# Designing a minibinder against a Metallosphaera hakonensis endonuclease

The target is an endonuclease from Metallosphaera hakonensis, possibly a single domain of it.

Target sequence: MGSMAEEWETDYEEVRLFFKEVLEAERIDLSSMNTFTFKDKEGKFGLKGVTYKINILTAHGKVYLIELKSFANADDVDWFFFKTSVIAKALGFSEPIRMFMAVTATDEALERAKEYGIKMLAADVIEKPKPRRSGGRKLQS

Starting binder sequence: PNKLLKRLLKLFKRLLKKYERYVERGEEDSPKAVKVLENIYRILRMFEKYEKNGEPPRFYRYQ

Co-folded model of the target and the binder:
Amino acid sequence: MGSMAEEWETDYEEVRLFFKEVLEAERIDLSSMNTFTFKDKEGKFGLKGVTYKINILTAHGKVYLIELKSFANADDVDWFFFKTSVIAKALGFSEPIRMFMAVTATDEALERAKEYGIKMLAADVIEKPKPRRSGGRKLQS
Amino acid sequence: PNKLLKRLLKLFKRLLKKYERYVERGEEDSPKAVKVLENIYRILRMFEKYEKNGEPPRFYRYQ
């Protein structure tokens, strides 16, 4: 089936290189990161017949499950949380660290990552237009 | 010098070269080329915002 081999984003490598130096400052070297593909043919851990792709890095006795995207919305974060849960069960990771890095993300994506306990980095945040409010004034700093 | 700005400029240049290759092959209207162009525009808007605000870019981070 054509959908069994999900493709990386067109600009995956460019985004990977962009984030490489950031993670090196946190003692995480993306050069040792490995891609992992898992098909759950029978639905034992997740959705039947779905192929999951994830980046896995082992460093300092910890397992990192990593997503890299040019742009991320809340649905992307939801999917990442779900598939990393499947993969953690399949590979026996009890306490994986989930990391999601996007060049640009919506504010909903960042809020969703916070709700899931996902470490998320973004170089830019796109906020939804809010209804106009003129009643109160709050100091934002 | 701001390291994030330098990284963004390098990413921008790489994506522009990637898009130029699509154009050279006559594939600028393909879904992949359109996606790359969209990402280029997102970075341009980021530069415009940074220039308007006069502040160095910094990562948004949640734990």
């Amino acid at each position: 089936m054509g959908s069994m081999a999900e493709e990386w984003e067109t600009d995956y490598e460019e985004v990977r290189l962009f984030f490489k130096e950031v993670l090196e400052a946190e003692r995480i070297d993306l050069s040792s990161m490995n891609t992992f593909t898992f098909k759950d043919k029978e639905g034992k851990f997740g959705l039947k017949g779905v192929t999951y792709k994830i980046n896995i890095l082992t460093a300092h006795g910890k397992v990192y499950l990593i997503e890299l995207k040019s742009f991320a919305n809340a649905d992307d974060v939801d999917w990442f949380f779900f598939k990393t849960s499947v993969i953690a069960k399949a590979l026996g990771f009890s306490e994986p660290i989930r990391m999601f890095m996007a060049v640009t993300a919506t504010d909903e994506a960042l809020e969703r990552a916070k709700e899931y306990g996902i470490k998320m980095l973004a170089a830019d945040v796109i906020e939804k237009p809010k209804p106009r409010r003129s009643g109160g004034r709050k100091l934002q700093s | 010098p701001n390291k994030l700005l330098k990284r963004l400029l390098k990413l921008f240049k790489r994506l522009l070269k990637k898009y130029e290759r699509y154009v050279e092959r006559g594939e600028e209207d393909s879904p992949k080329a359109v996606k790359v162009l969209e990402n280029i525009y997102r970075i341009l808007r980021m530069f415009e915002k940074y220039e308007k605000n006069g502040e160095p870019p910094r990562f948004y981070r949640y734990q």

Every structure and every effect on binding described here came from computation, not from experiment.

## The binder's helices and the target's D124 and F18

Round 1 tried M46→E in the binder's second helix, and predicted affinity for the target fell steeply. M46 had rested against the target's A123 and D124, whereas the variant could not be placed reliably. Glutamate probably brought a repelling negative charge close to D124 while removing a nonpolar surface. The starting design remained the incumbent, the best design so far.

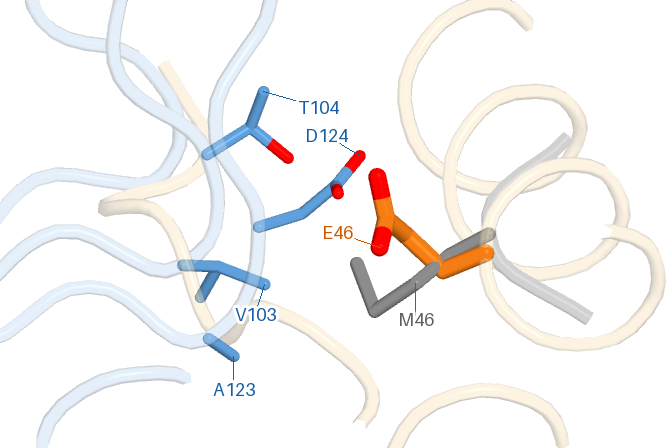
M46→E laid onto the incumbent's pose, with the old side chain gray, the new one orange, and the target's V103, T104, A123 and D124 blue. Throughout, dashed lines are the polar contacts of just the one model drawn; the text goes by what most predictions agree on, which may be fewer bonds.

Round 2 combined L8→V in the binder's first helix with Y60→H in its C-terminal loop, a pair predicted to be highly detrimental to binding. L8 had touched the target's F18. Y60 had formed a backbone hydrogen bond with the target's A122 and lain against D124 and V125. No dependable binding arrangement emerged. Both replacements were smaller and may have weakened packing, but their effects could not be separated.

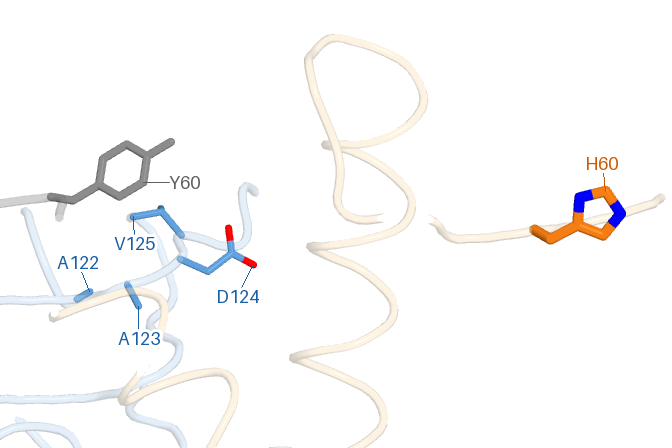
Y60→H laid onto the incumbent's pose, beside the target's A122, A123, D124 and V125.

In round 3, after L8→Q alone, modelled binding deteriorated sharply. The model again could not position the binder with confidence. Glutamine is close to leucine in size but polar, which suggested that the target's F18 ring needed a hydrophobic partner here.

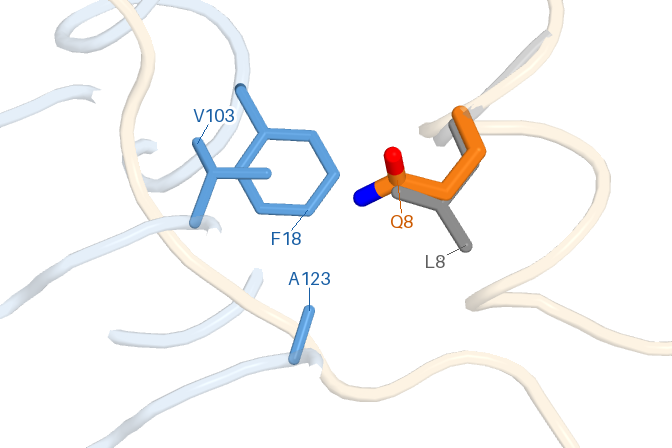
L8→Q laid onto the incumbent's pose, near the target's F18, V103 and A123.

## Around the target's E21, V22 and E26

Given R7→K in round 4, the binder was expected to bind the target no differently. R7, in the first helix, had touched the target's F18, E21 and V22 and formed a salt bridge with E21. Lysine kept the packing but lost the bridge, which therefore seemed dispensable. The incumbent stayed.

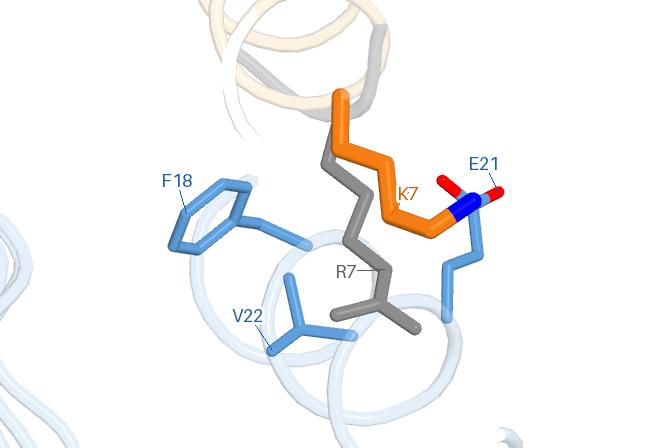
R7→K beside the target's F18, E21 and V22.

Under F59→S in round 5, computed affinity dropped a long way. The binder's F59 had reached from the loop into a hydrophobic patch formed by the target's F18, F19, V22, A122 and A123. With serine, no convincing complex was found, presumably because a small polar side chain left that patch uncovered.

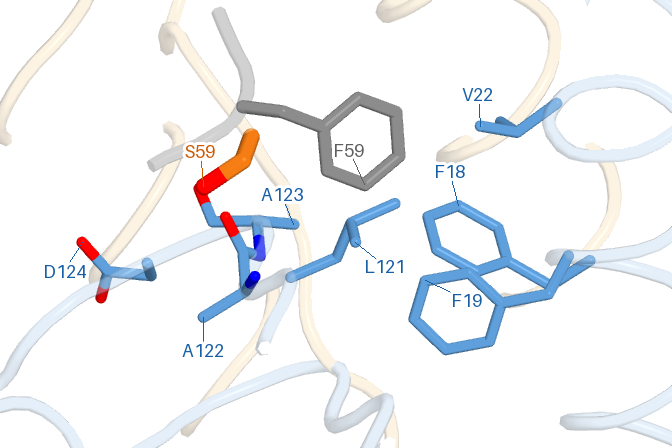
F59→S laid onto the incumbent's pose, among the target's F18, F19, V22, L121, A122 and A123.

Round 6 tested R7→A, which was predicted to be beneficial and became the new incumbent. Alanine touched only the target's F18, giving up arginine's contacts with E21 and V22, and the binder's F59 also lost touch with F18. The contacts did not explain the gain. Possibly a compact residue suited this spot better than a long, flexible, charged one.

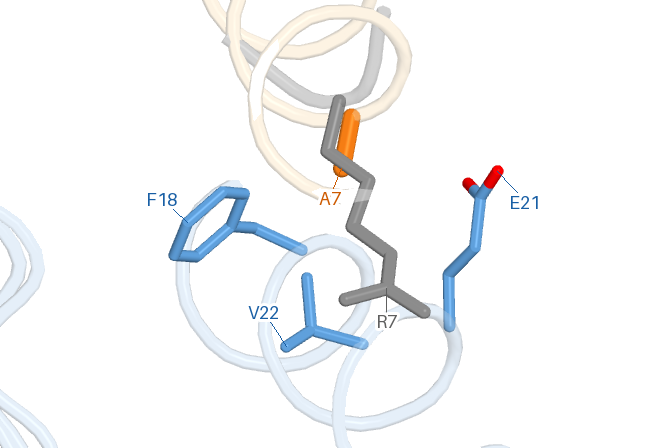
R7→A beside the target's F18, E21 and V22.

After R61→K in round 7, predicted binding remained comparable, and the change was not kept. In the binder's loop, lysine reproduced both arginine's salt bridge with the target's E26 and its contact with L121. Either long, positive side chain apparently served.

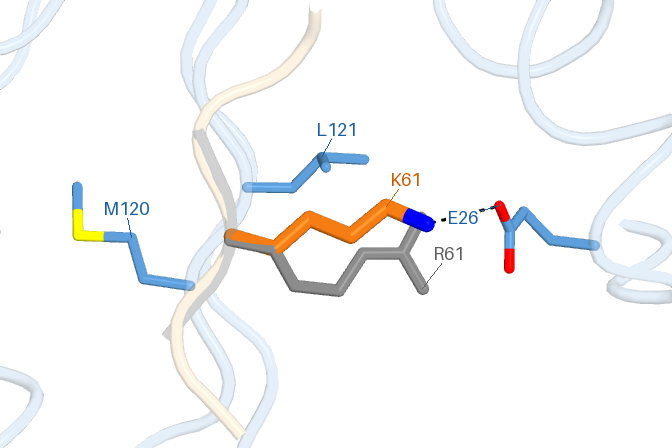
R61→K near the target's E26, M120 and L121.

With K10→R in round 8, the binder was likely to bind about as well as before. This first-helix position kept its salt bridge with the target's E21 but no longer packed against that residue, and the binder's M46 lost contact with the target's A123. Preserving the charge seemed sufficient, and K10 stayed.

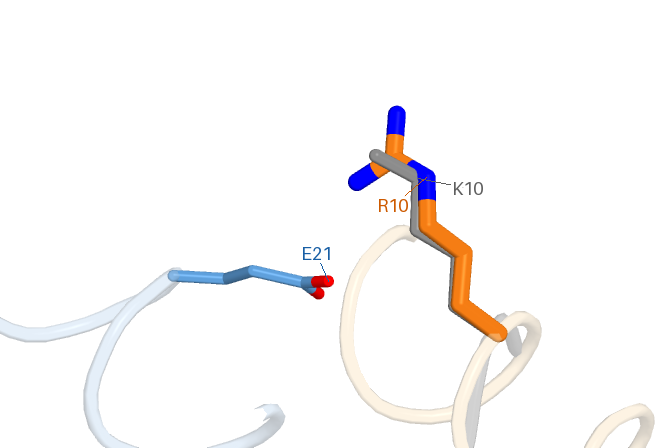
K10→R facing the target's E21.

## The middle of the first helix

Round 9 made L11→I and R14→T together, and predicted affinity went down markedly. The binder's L11 had nestled among the target's E14, F18 and V103, while its R14 had lain along the target's E14 and L17. The variant's placement was uncertain. Both new residues branch at the beta carbon, which helices accommodate less readily, but neither could be blamed individually.

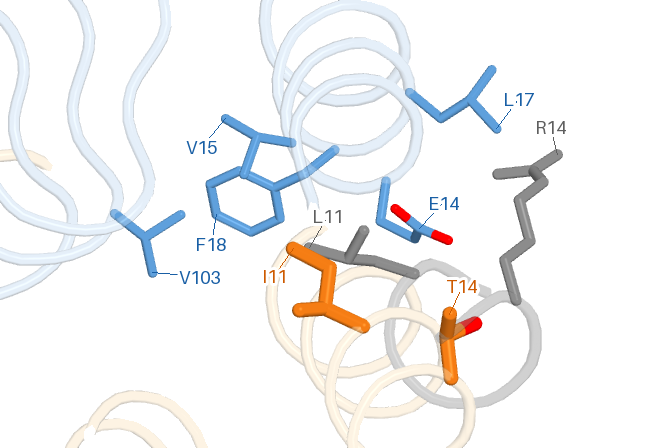
L11→I and R14→T beside the target's E14, V15, L17, F18 and V103.

In round 10, L11→G alone was computed to be severely detrimental, and it yielded no reliable complex. Glycine has no side chain to fill the space between the target's E14, F18 and V103, and it tends to destabilize helices. Either effect could have accounted for the loss.

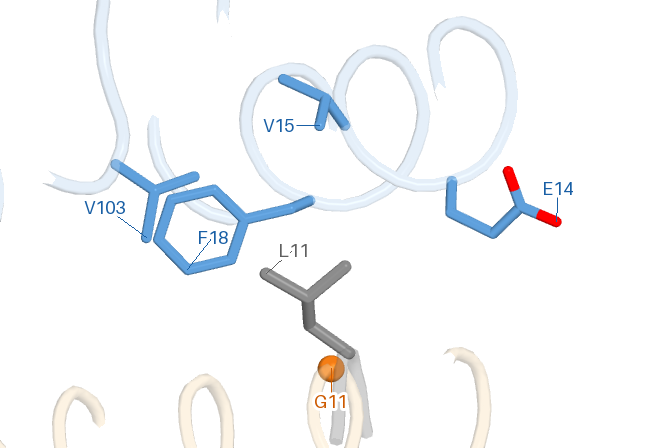
L11→G laid onto the incumbent's pose, near the target's E14, V15, F18 and V103.

Following R14→Y in round 11, modelled binding deteriorated greatly, and the binder could not be placed with any certainty. Arginine had offered a flexible chain to the target's L17 and a positive charge near its E14, although without a salt bridge. A rigid, neutral ring probably suited that partly acidic surface poorly.

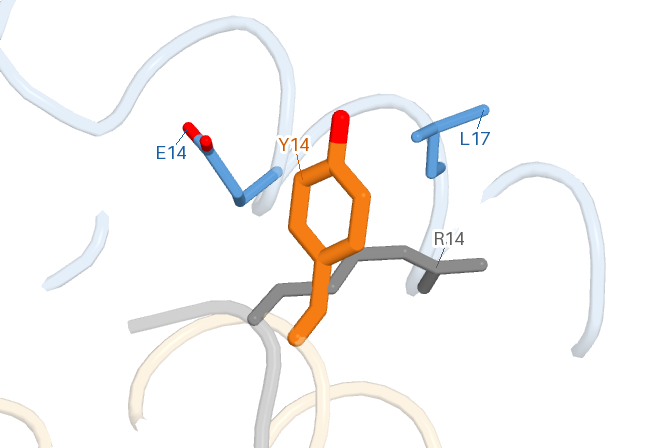
R14→Y next to the target's E14 and L17.

## The C-terminal loop and contacts along the helices

Given Y62→T in round 12, the binder was predicted to bind the target better, and this design became the incumbent. Y62 had touched the target's L110 and K114 and shared a backbone hydrogen bond with M120. Threonine retained all of this, added packing against M120, and hydrogen bonded to the backbone of I118 and M120. Its hydroxyl sits close to the main chain, which probably let it reach backbone groups that tyrosine's distant hydroxyl could not.

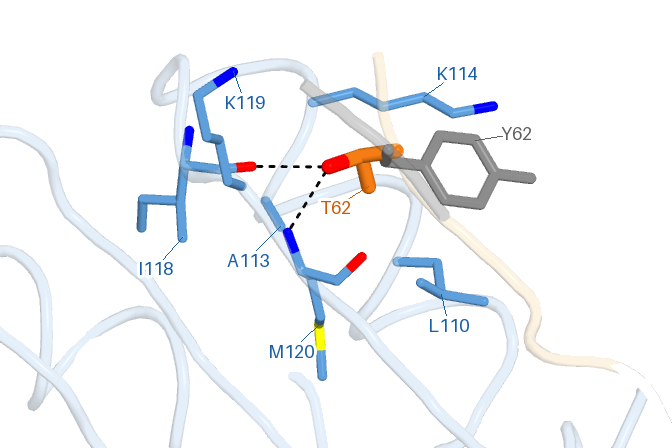
Y62→T among the target's L110, K114, I118, K119 and M120.

Under A7→V and F59→N in round 13, expected affinity fell heavily, and no trustworthy arrangement was found. The binder's A7 had touched the target's F18, and its F59 had covered F19, V22, L121, A122 and A123. A polar residue on that hydrophobic patch echoed round 5, making asparagine the likelier cause, though valine was never tested alone.

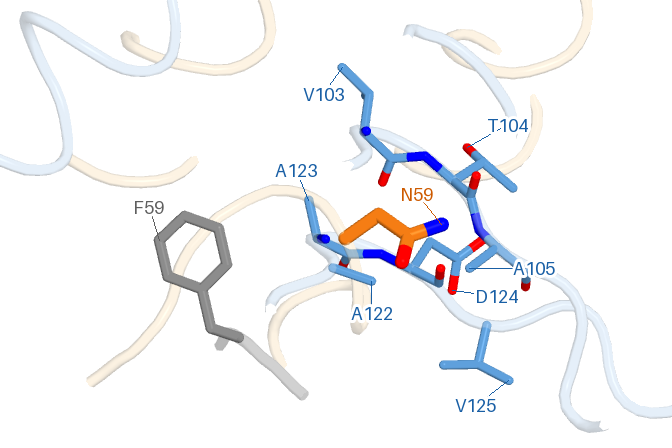
F59→N laid onto the incumbent's pose, near the target's V103, T104, A122, A123, D124 and V125.

Round 14 tried R61→K again, now alongside T62, and it was predicted to be neutral. Lysine once more preserved the salt bridge with the target's E26 and the contact with L121, so the neighbouring threonine had not evidently altered this position's needs. R61 was retained.

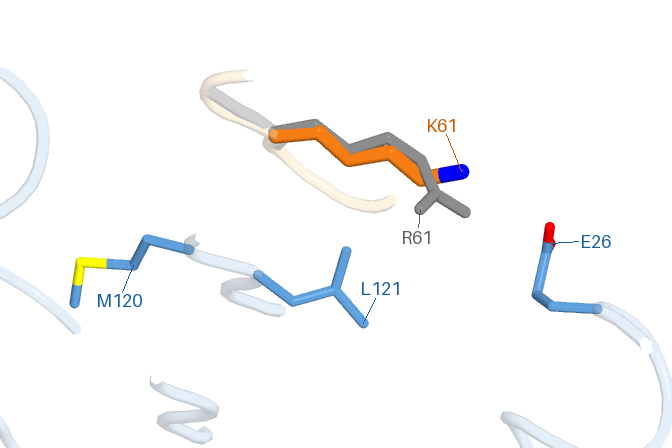
R61→K beside the target's E26, M120 and L121.

After V36→T and F59→L in round 15, computed binding improved, and both changes entered the incumbent. In the second helix, V36 had touched the target's T10, whereas threonine lay against D11 and hydrogen bonded to it. Leucine covered less than F59 had, keeping only the target's V22 and L121, but it remained hydrophobic, unlike serine or asparagine.

Elsewhere, the binder's K18 exchanged packing against the target's T10 for a salt bridge with D11. The binder's K35 now reached T10, and its A7 reached E21. The richer polar network around D11 was a plausible source of the gain, but neither change was isolated.

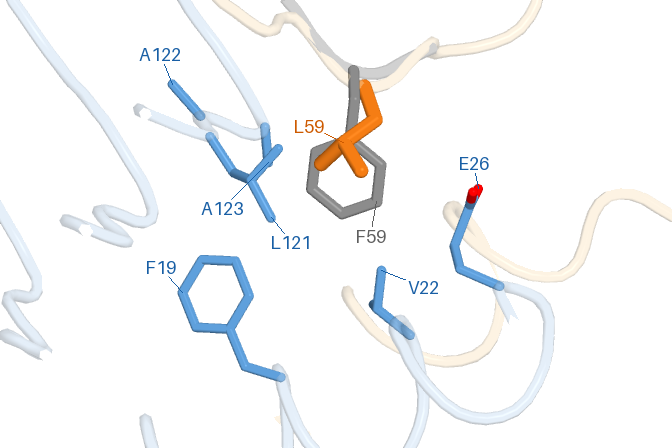
F59→L near the target's F19, V22, E26, L121, A122 and A123.

With A7→P in round 16, the binder was expected to bind much as the incumbent did, and alanine stayed. Proline kept the contacts with the target's F18 and E21 and added V22, while the binder's L4 shifted from the target's F18 to A123. Proline often disrupts helices, but its compactness and its place near the start of this one may have made it tolerable.

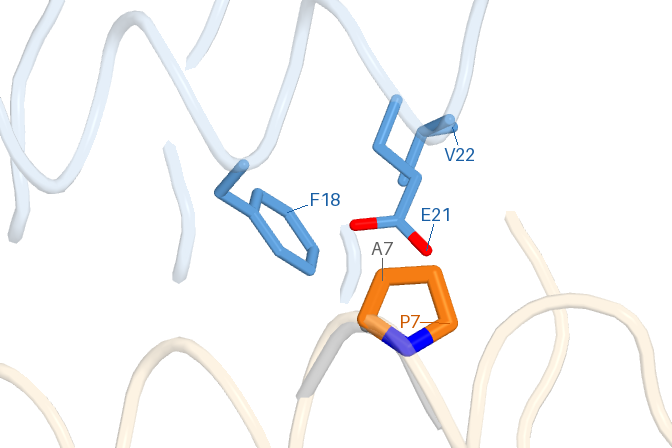
A7→P beside the target's F18, E21 and V22.

## Near the target's D11, D124 and K119

Round 17 paired K18→F in the first helix with K32→I in the second, and predicted affinity declined steeply. The binder's K18 had formed salt bridges with the target's D11 and E14 and a hydrogen bond to the T10 backbone. Phenylalanine merely touched T10, while isoleucine kept K32's contact with that same residue.

The binder also lost the T36 hydrogen bond and the L15 contact with the target's D11, and its K35 left T10 for a salt bridge with E9. Losing K18's polar interactions seemed the likeliest explanation, although both changes removed positive charge from beside an acidic region.

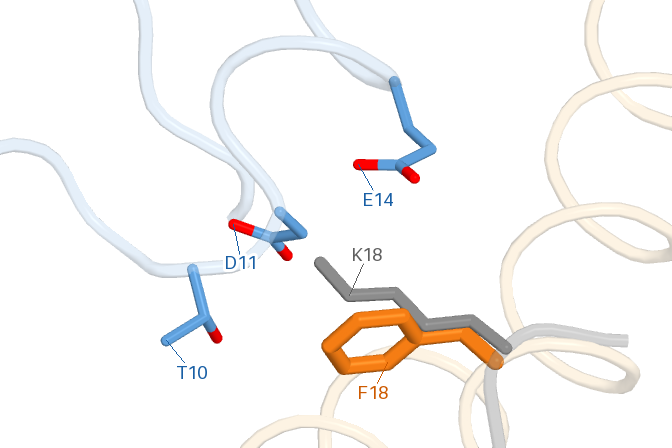
K18→F next to the target's T10, D11 and E14.

In round 18, Y50→K was likely neutral for binding and was not adopted. This second-helix position traded a hydrogen bond to the backbone of the target's A123 for a salt bridge with D124. One polar interaction apparently compensated for the other.

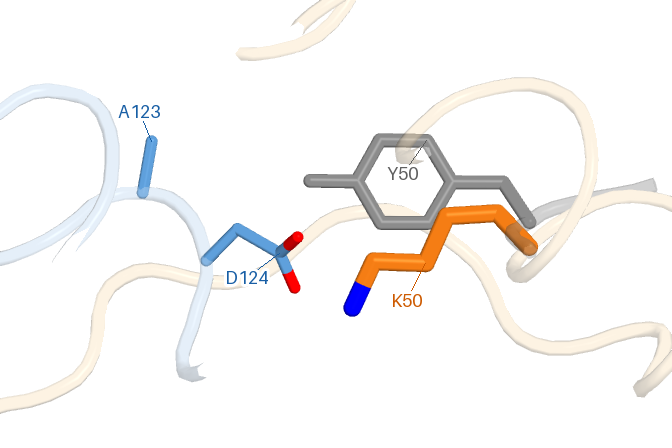
Y50→K near the target's A123 and D124.

After Q63→E in round 19, modelled binding remained comparable, leaving the incumbent in place. The binder's terminal glutamine had only grazed the target's K119, and glutamate formed a salt bridge with it. At a chain end, mobility and competition from water may have left that bridge worth little.

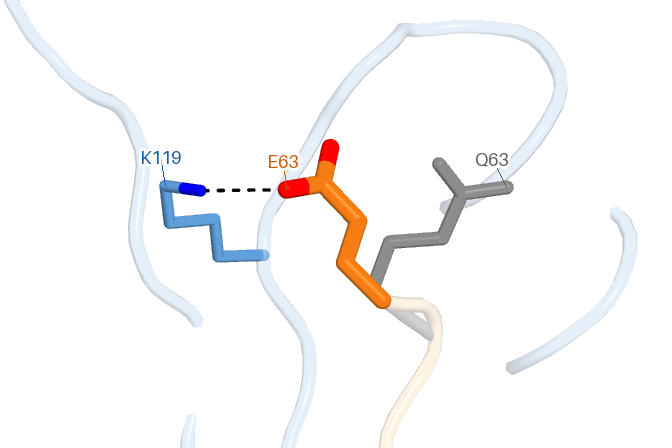
Q63→E beside the target's K119.

## The interface as a whole

The best design was the incumbent established in round 15, carrying R7→A, V36→T, F59→L and Y62→T. Its interface was modelled with confidence, and it was predicted to bind far better than the starting design.

Final binder sequence: PNKLLKALLKLFKRLLKKYERYVERGEEDSPKAVKTLENIYRILRMFEKYEKNGEPPRLYRTQ

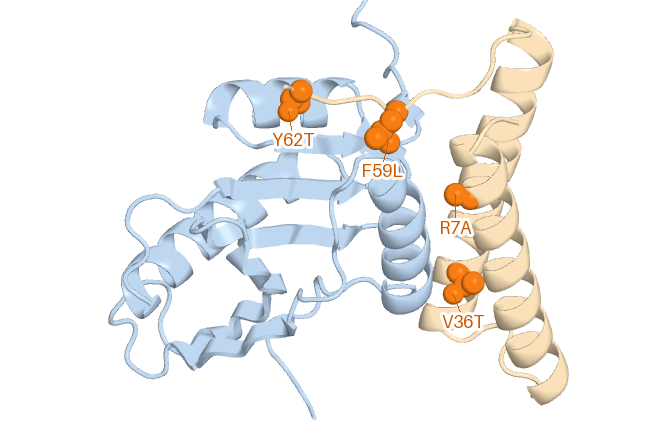
The final complex, with the target pale blue, the binder pale orange, and the side chains that differ from the start as orange spheres.

The predictions favored hydrophobic side chains over the target's F18, V22, V103 and L121: leucines at binder positions 8 and 11, and leucine or phenylalanine at 59. Nearby, position 7 did best with a compact residue, alanine or proline. At 62, threonine was preferred to tyrosine, apparently for its hydrogen bonds to the target's backbone at I118 and M120.

Near the target's acidic residues, the favored design placed K18 and T36 at D11, R14 beside E14, and the uncharged M46 against D124. Lysine and arginine were interchangeable at binder positions 10 and 61, facing the target's E21 and E26, while new salt bridges from 50 or 63 brought no predicted gain.

The predictions argued against polar residues at binder positions 8 and 59, glycine at 11, tyrosine at 14, glutamate at 46, and replacing the lysines at 18 and 32 together with hydrophobic residues.